Engineer: The target is an ABM domain-containing protein from Alphaproteobacteria: MSRKPVVRMAELEIDPDTLETYRALLTEEIEASLALEDGVLSLSAVSIRDNPNRIRILEVYADQEAYEAHLRTPHFLKYKNQTAHMVTSLTLIEVDPIAMRAKP

The starting binder is an antibody Fv, numbered sequentially along each chain: VH: EVQLVQSGAEVKKPGSSVKVSCKASGGDFRFYEISWVRQAPGQGLEWMGGITPILGKTNYAQKFQGRVTITADESTSTAYMELSSLRSEDTAVYYCARGEFDDIGFESWGQGTLVTVSS VL: NFMLTQPHSVSESPGKTVTISCTRSSGSITSNNVYWYQQRPGSAPTTVIYRNSYRPSGVPDRFSGSIDSSSNSASLTISGLKTEDEADYYCQSADYSQQEIVFGGGTKLTVL

How does it sit?

Analyst: All structures and binding effects here are computed, not measured. The heavy-chain loops lie mainly against the target's helices, from Glu68 to Lys80, while light-chain residues follow its strand from Thr88 to Glu94. Heavy-chain Asp28 and Arg30 sit near like charges, target Glu68 and Arg72 respectively. Each mutant is compared with the reference, the best design so far.

Engineer: Light-chain Tyr96, in CDR-L3, rests against target Thr88 and Leu90. What does Tyr96Pro do?

Analyst: Predicted binding is far weaker, and no reliable pose emerges. Proline removes the aromatic surface and constrains the backbone, and either could unsettle this loop.

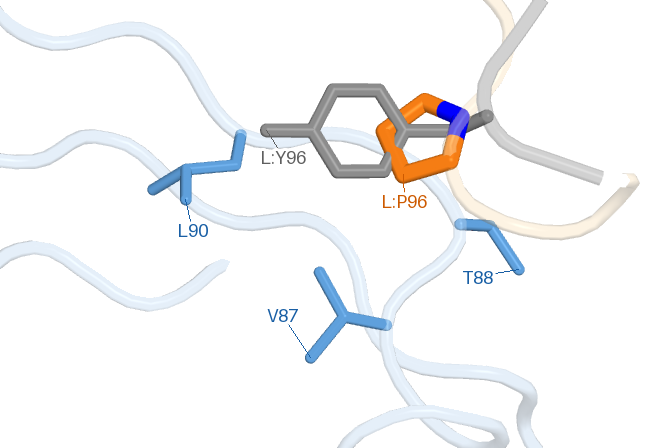
Light-chain Tyr96Pro, with the old side chain gray, the new one orange, and target Val87, Thr88 and Leu90 blue. Dashes in these pictures mark polar contacts in a single prediction; the text counts only contacts that most of the models share.

Engineer: What about heavy-chain Phe31Trp with light-chain Thr30Ser? The phenylalanine, in CDR-H1, contacts target Glu68, Leu71 and Arg72; the threonine, in CDR-L1, grazes target Thr91.

Analyst: The predicted effect is strongly negative. The binder cannot be placed with confidence. Tryptophan may be too bulky, but neither substitution can be blamed alone.

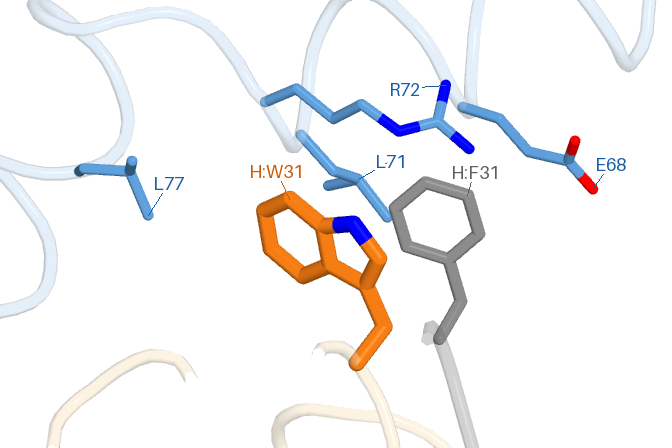
Heavy-chain Phe31Trp with target Glu68, Leu71, Arg72 and Leu77.

Engineer: And heavy-chain Phe31Ile alone, replacing that same ring?

Analyst: Predicted binding is much stronger, and this becomes the reference. Isoleucine keeps contact with target Glu68 and Leu71. Heavy-chain Tyr32 gains a hydrogen bond to target Glu68, and heavy-chain Ile54 meets target Arg72. A smaller side chain may let its neighbours settle closer.

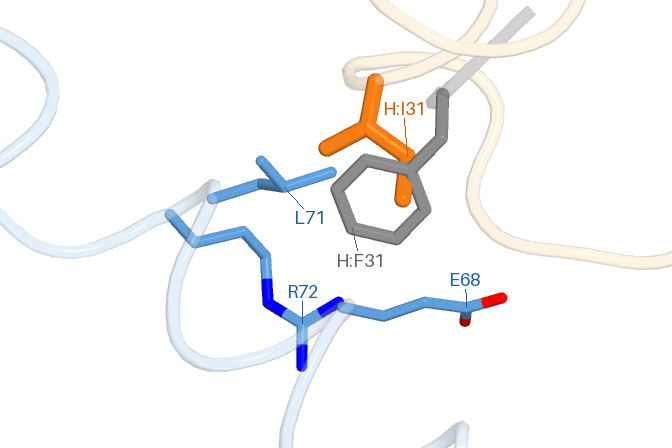
Heavy-chain Phe31Ile with target Glu68, Leu71 and Arg72.

Engineer: Heavy-chain Glu100, in CDR-H3, has no consistent target contact. How does Glu100Tyr fare?

Analyst: It is predicted to be beneficial and is carried forward. Tyrosine hydrogen-bonds to target Gln64 and Glu68 and lies against Tyr67, Glu68 and Leu71. Nearby, heavy-chain Tyr32 loses its hydrogen bond, and heavy-chain Asp102 trades a salt bridge with target Lys80 for a hydrogen bond to target Tyr67. The gain probably comes from replacing an unpaired charge with a ring suited to this partly polar, partly hydrophobic patch.

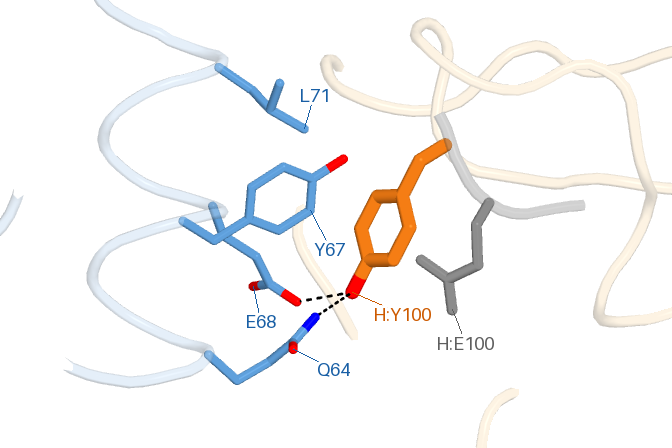
Heavy-chain Glu100Tyr with target Gln64, Tyr67, Glu68 and Leu71.

Engineer: Heavy-chain Asp102 now bonds to target Tyr67 and touches Leu71. What happens with Asp102Tyr?

Analyst: It is predicted to be very harmful. The tyrosine hydrogen-bonds to target Glu59 and reaches Phe76, Lys80 and Leu92, but the Tyr67 bond disappears, and heavy-chain Tyr100 loses its packing against target Tyr67 and Glu68. The larger residue seems to displace its own loop.

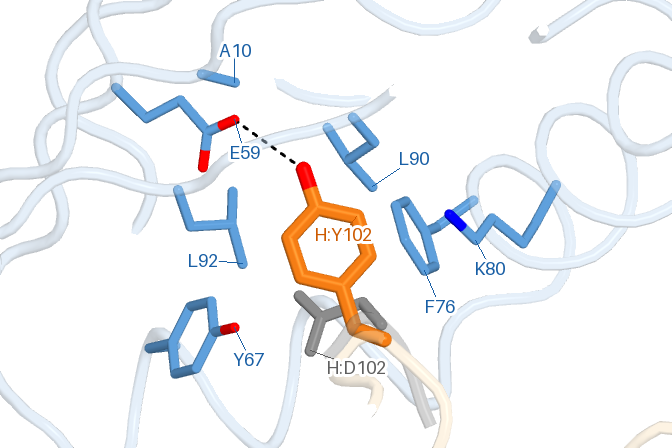
Heavy-chain Asp102Tyr with target Glu59, Tyr67, Phe76, Lys80 and Leu92.

Engineer: Consider heavy-chain Phe101Ile with light-chain Asn32Ser. The CDR-H3 phenylalanine contacts target Leu71, Phe76, Leu77 and Lys80; the CDR-L1 asparagine skims target Ser89, Leu90 and Thr91.

Analyst: The predicted effect is positive, and both enter the reference. Isoleucine retains target Leu71 and Phe76, while serine brushes Leu90 and Thr91. Hydrogen bonds form from the light-chain Ser31 backbone to target Ser89, and from light-chain Tyr96 to the target Leu90 backbone. Less bulk may improve the fit along the strand, though the credit cannot be divided.

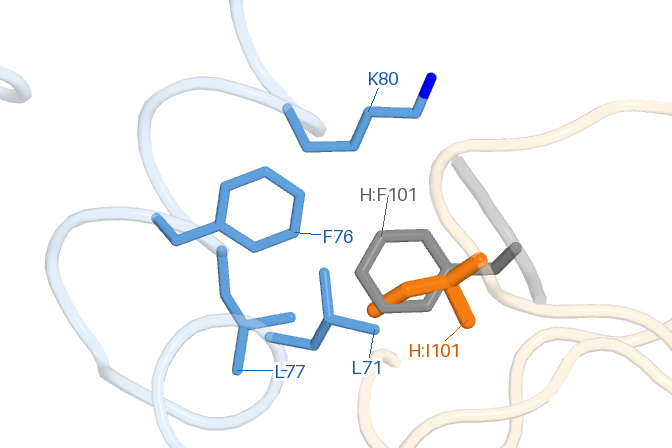
Heavy-chain Phe101Ile with target Leu71, Phe76, Leu77 and Lys80.

Engineer: How about heavy-chain Asp28Phe and Lys57Tyr together? The CDR-H1 aspartate now forms a salt bridge with target Arg72, and the CDR-H2 lysine grazes target Asn81 and Ala84.

Analyst: Predicted binding is much weaker. Phenylalanine touches target Arg72 without balancing its charge, tyrosine finds no lasting partner, and heavy-chain Ile101 loses target Leu71. The missing salt bridge is a plausible cause, but this mutant does not isolate it.

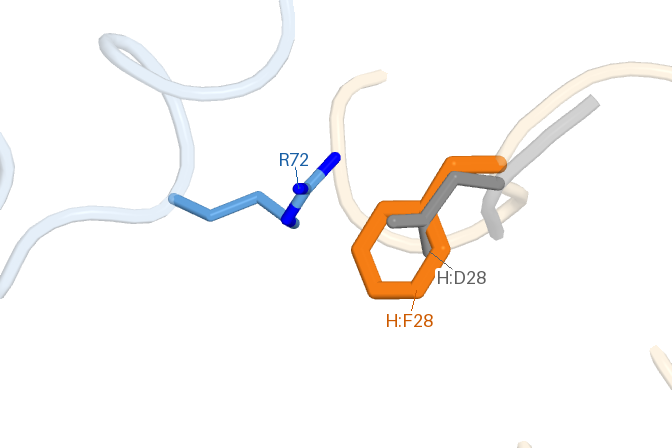
Heavy-chain Asp28Phe with target Arg72.

Engineer: And heavy-chain Asp102Phe with light-chain Ser32Gly? The aspartate now pairs with target Arg8 besides contacting Tyr67 and Leu71; the serine lightly touches target Leu90 and Thr91.

Analyst: The pair is predicted to be highly deleterious, leaving no trustworthy pose. Losing the aspartate's polar bonds could be responsible, as could a loop loosened by glycine.

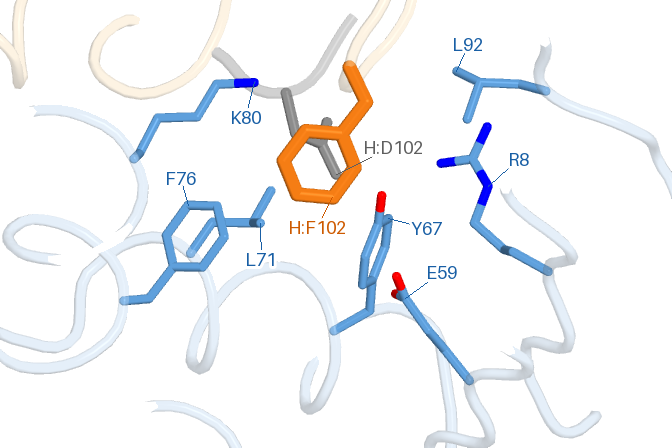
Heavy-chain Asp102Phe with target Arg8, Tyr67, Leu71 and nearby residues.

Engineer: Heavy-chain Ile31 currently sits against target Glu68, Leu71 and Arg72. What does Ile31Leu give?

Analyst: Predicted binding is weaker. Leucine touches the same residues, and heavy-chain Arg30 adds packing against target Arg72, so the contacts offer no clear explanation.

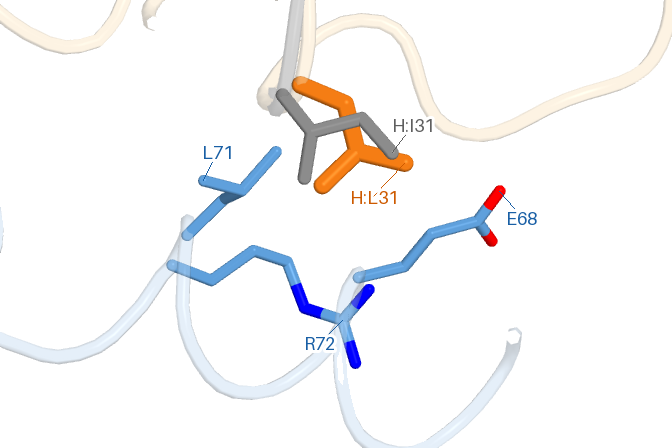
Heavy-chain Ile31Leu with target Glu68, Leu71 and Arg72.

Engineer: What of light-chain Ser32Val, where serine just reaches target Leu90 and Thr91?

Analyst: The predicted effect is negative. Valine's contacts are equally faint, but light-chain Tyr96 loses its bond to the target Leu90 backbone and meets target Val87 instead. The branched side chain may nudge the neighbouring loop.

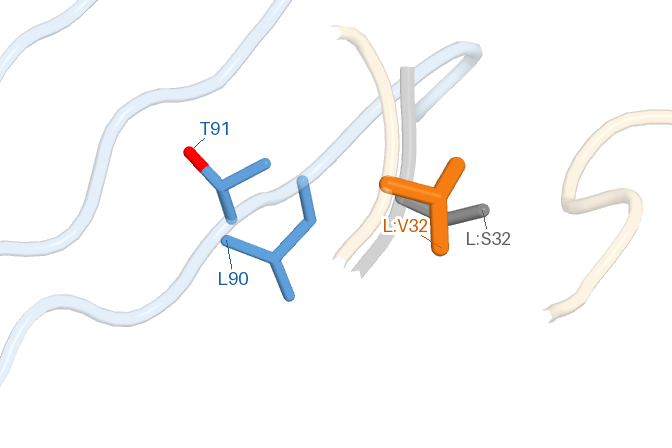
Light-chain Ser32Val with target Leu90 and Thr91.

Engineer: And heavy-chain Asp102Glu, given the aspartate's bonds to target Arg8 and Tyr67?

Analyst: It is predicted to be harmful. Glutamate keeps both bonds and touches target Leu71 and Phe76, yet heavy-chain Tyr100 loses its packing against target Tyr67 and Leu71. Length appears to matter even when charge is preserved.

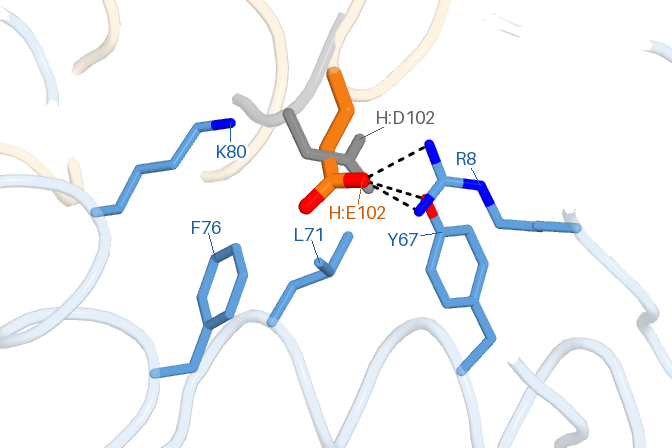
Heavy-chain Asp102Glu with target Arg8, Tyr67, Leu71 and Phe76.

Engineer: Light-chain Tyr50, in the framework, lies against target Glu94. How does Tyr50Arg do?

Analyst: It is predicted to be neutral, so the reference stays. Arginine forms a salt bridge with target Glu94, perhaps adding little because light-chain Arg51 already supplies one.

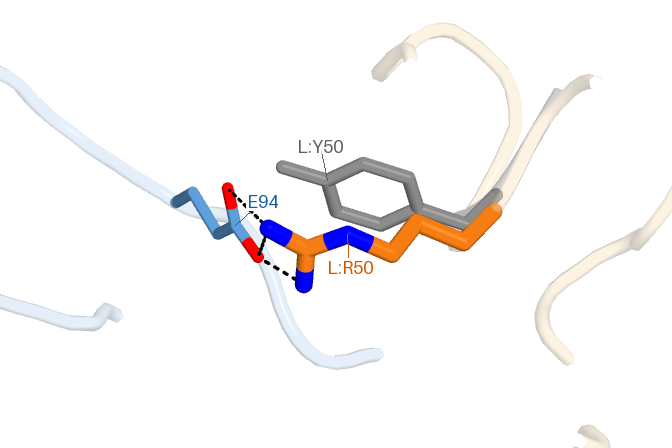
Light-chain Tyr50Arg with target Glu94.

Engineer: Light-chain Gln99, in CDR-L3, brushes target Ala84 and His85. What about Gln99Gly?

Analyst: Predicted binding is essentially unchanged. Glycine makes no stable contact, and light-chain Tyr96 loses its bond to target Leu90. The glutamine probably contributes little.

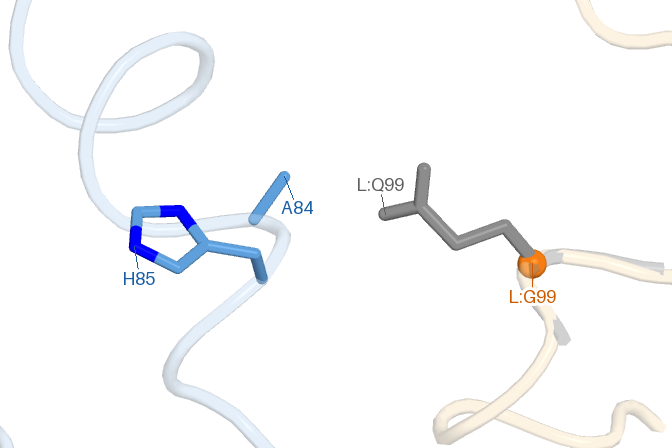
Light-chain Gln99Gly with target Ala84 and His85.

Engineer: And light-chain Gln99Leu, at that same spot?

Analyst: It is predicted to be harmless, but is not kept. Leucine grazes target Ala84, and the same light-chain Tyr96 bond goes. This position looks peripheral.

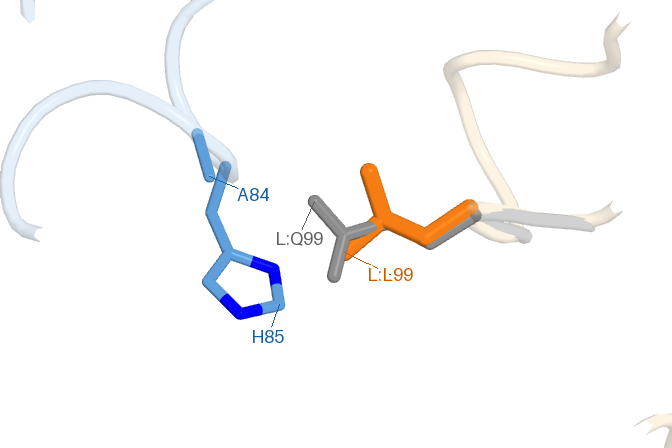
Light-chain Gln99Leu with target Ala84 and His85.

Engineer: The backbone of light-chain Ser31, in CDR-L1, hydrogen-bonds to target Ser89 and the Leu90 backbone. What does Ser31Asp do?

Analyst: The predicted effect is strongly negative. Both bonds vanish, leaving only a glancing contact with target Ser89. A larger, charged side chain probably keeps the backbone from approaching the strand.

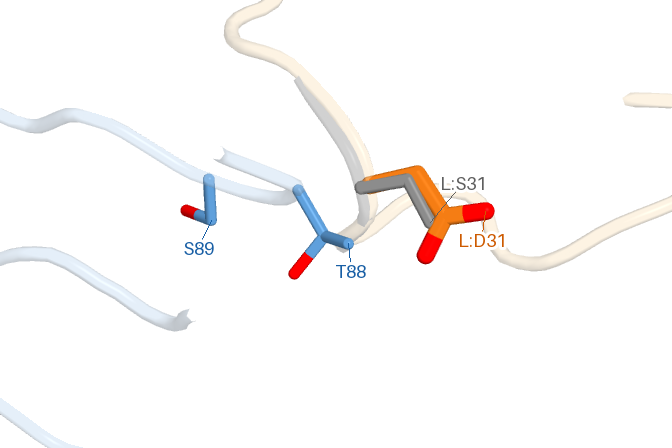
Light-chain Ser31Asp with target Thr88 and Ser89, the old binder overlaid on the new pose.

Engineer: Light-chain Tyr96 covers target Thr88 and Leu90 and bonds to the latter's backbone. What about Tyr96Phe?

Analyst: Predicted binding is about the same, and tyrosine stays. Phenylalanine lacks the hydrogen bond but lies against target Thr88, Ser89 and Leu90. Together with the proline mutant, this suggests the ring matters more than the hydroxyl.

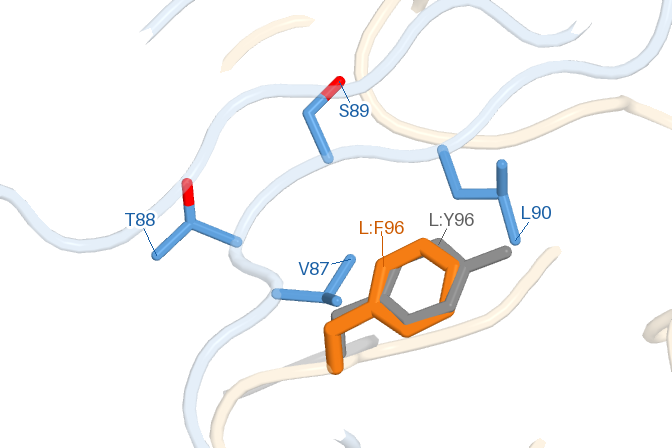
Light-chain Tyr96Phe with target Val87, Thr88, Ser89 and Leu90.

Engineer: Heavy-chain Ile101 contacts target Leu71 and Phe76. How does Ile101Tyr fare?

Analyst: It is predicted to be neutral and is not carried forward. Tyrosine adds contacts with target Leu77 and Lys80 and a hydrogen bond to the Leu71 backbone. Covering target Leu71 and Phe76, as both side chains do, may be enough.

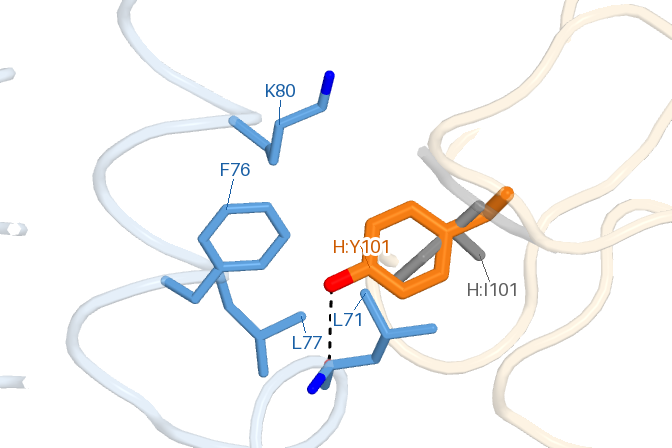
Heavy-chain Ile101Tyr with target Leu71, Phe76, Leu77 and Lys80.

Engineer: Which design comes out best overall?

Analyst: The one with heavy-chain Phe31Ile, Glu100Tyr and Phe101Ile plus light-chain Asn32Ser. Its predicted binding is far stronger than the starting design's, and its interface is confidently modelled: VH: EVQLVQSGAEVKKPGSSVKVSCKASGGDFRIYEISWVRQAPGQGLEWMGGITPILGKTNYAQKFQGRVTITADESTSTAYMELSSLRSEDTAVYYCARGYIDDIGFESWGQGTLVTVSS VL: NFMLTQPHSVSESPGKTVTISCTRSSGSITSSNVYWYQQRPGSAPTTVIYRNSYRPSGVPDRFSGSIDSSSNSASLTISGLKTEDEADYYCQSADYSQQEIVFGGGTKLTVL

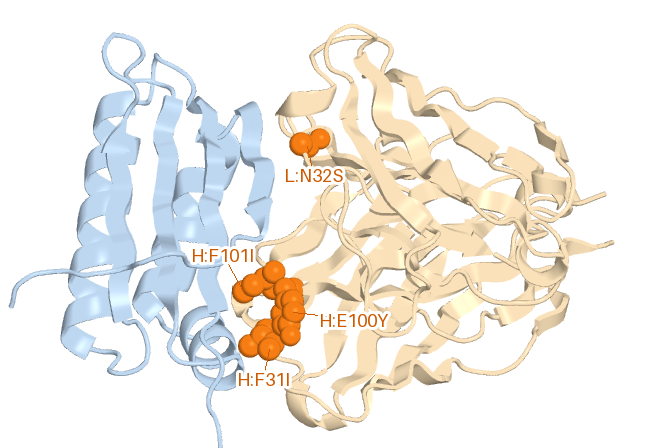
The final complex, target pale blue and binder pale orange, with side chains that differ from the start as orange spheres.

Engineer: So what does this target want from a binder?

Analyst: Against the helices, the predictions favor isoleucine at heavy-chain 31, tyrosine at 100, and a hydrophobic or aromatic residue at 101, all gathered around target Leu71. They favor a short acid at heavy-chain 102 for target Arg8 and Tyr67, and possibly an acid at heavy-chain 28 for target Arg72.

Along the strand, they favor small serines at light-chain 31 and 32, close backbone pairing, and an aromatic ring at light-chain 96. Light-chain 50 and 99 tolerate the substitutions tried. The predictions argue against enlarging heavy-chain 102, or placing aspartate at light-chain 31 or proline at light-chain 96, and suggest that extra contacts are a poor trade when they disturb a neighbour's fit.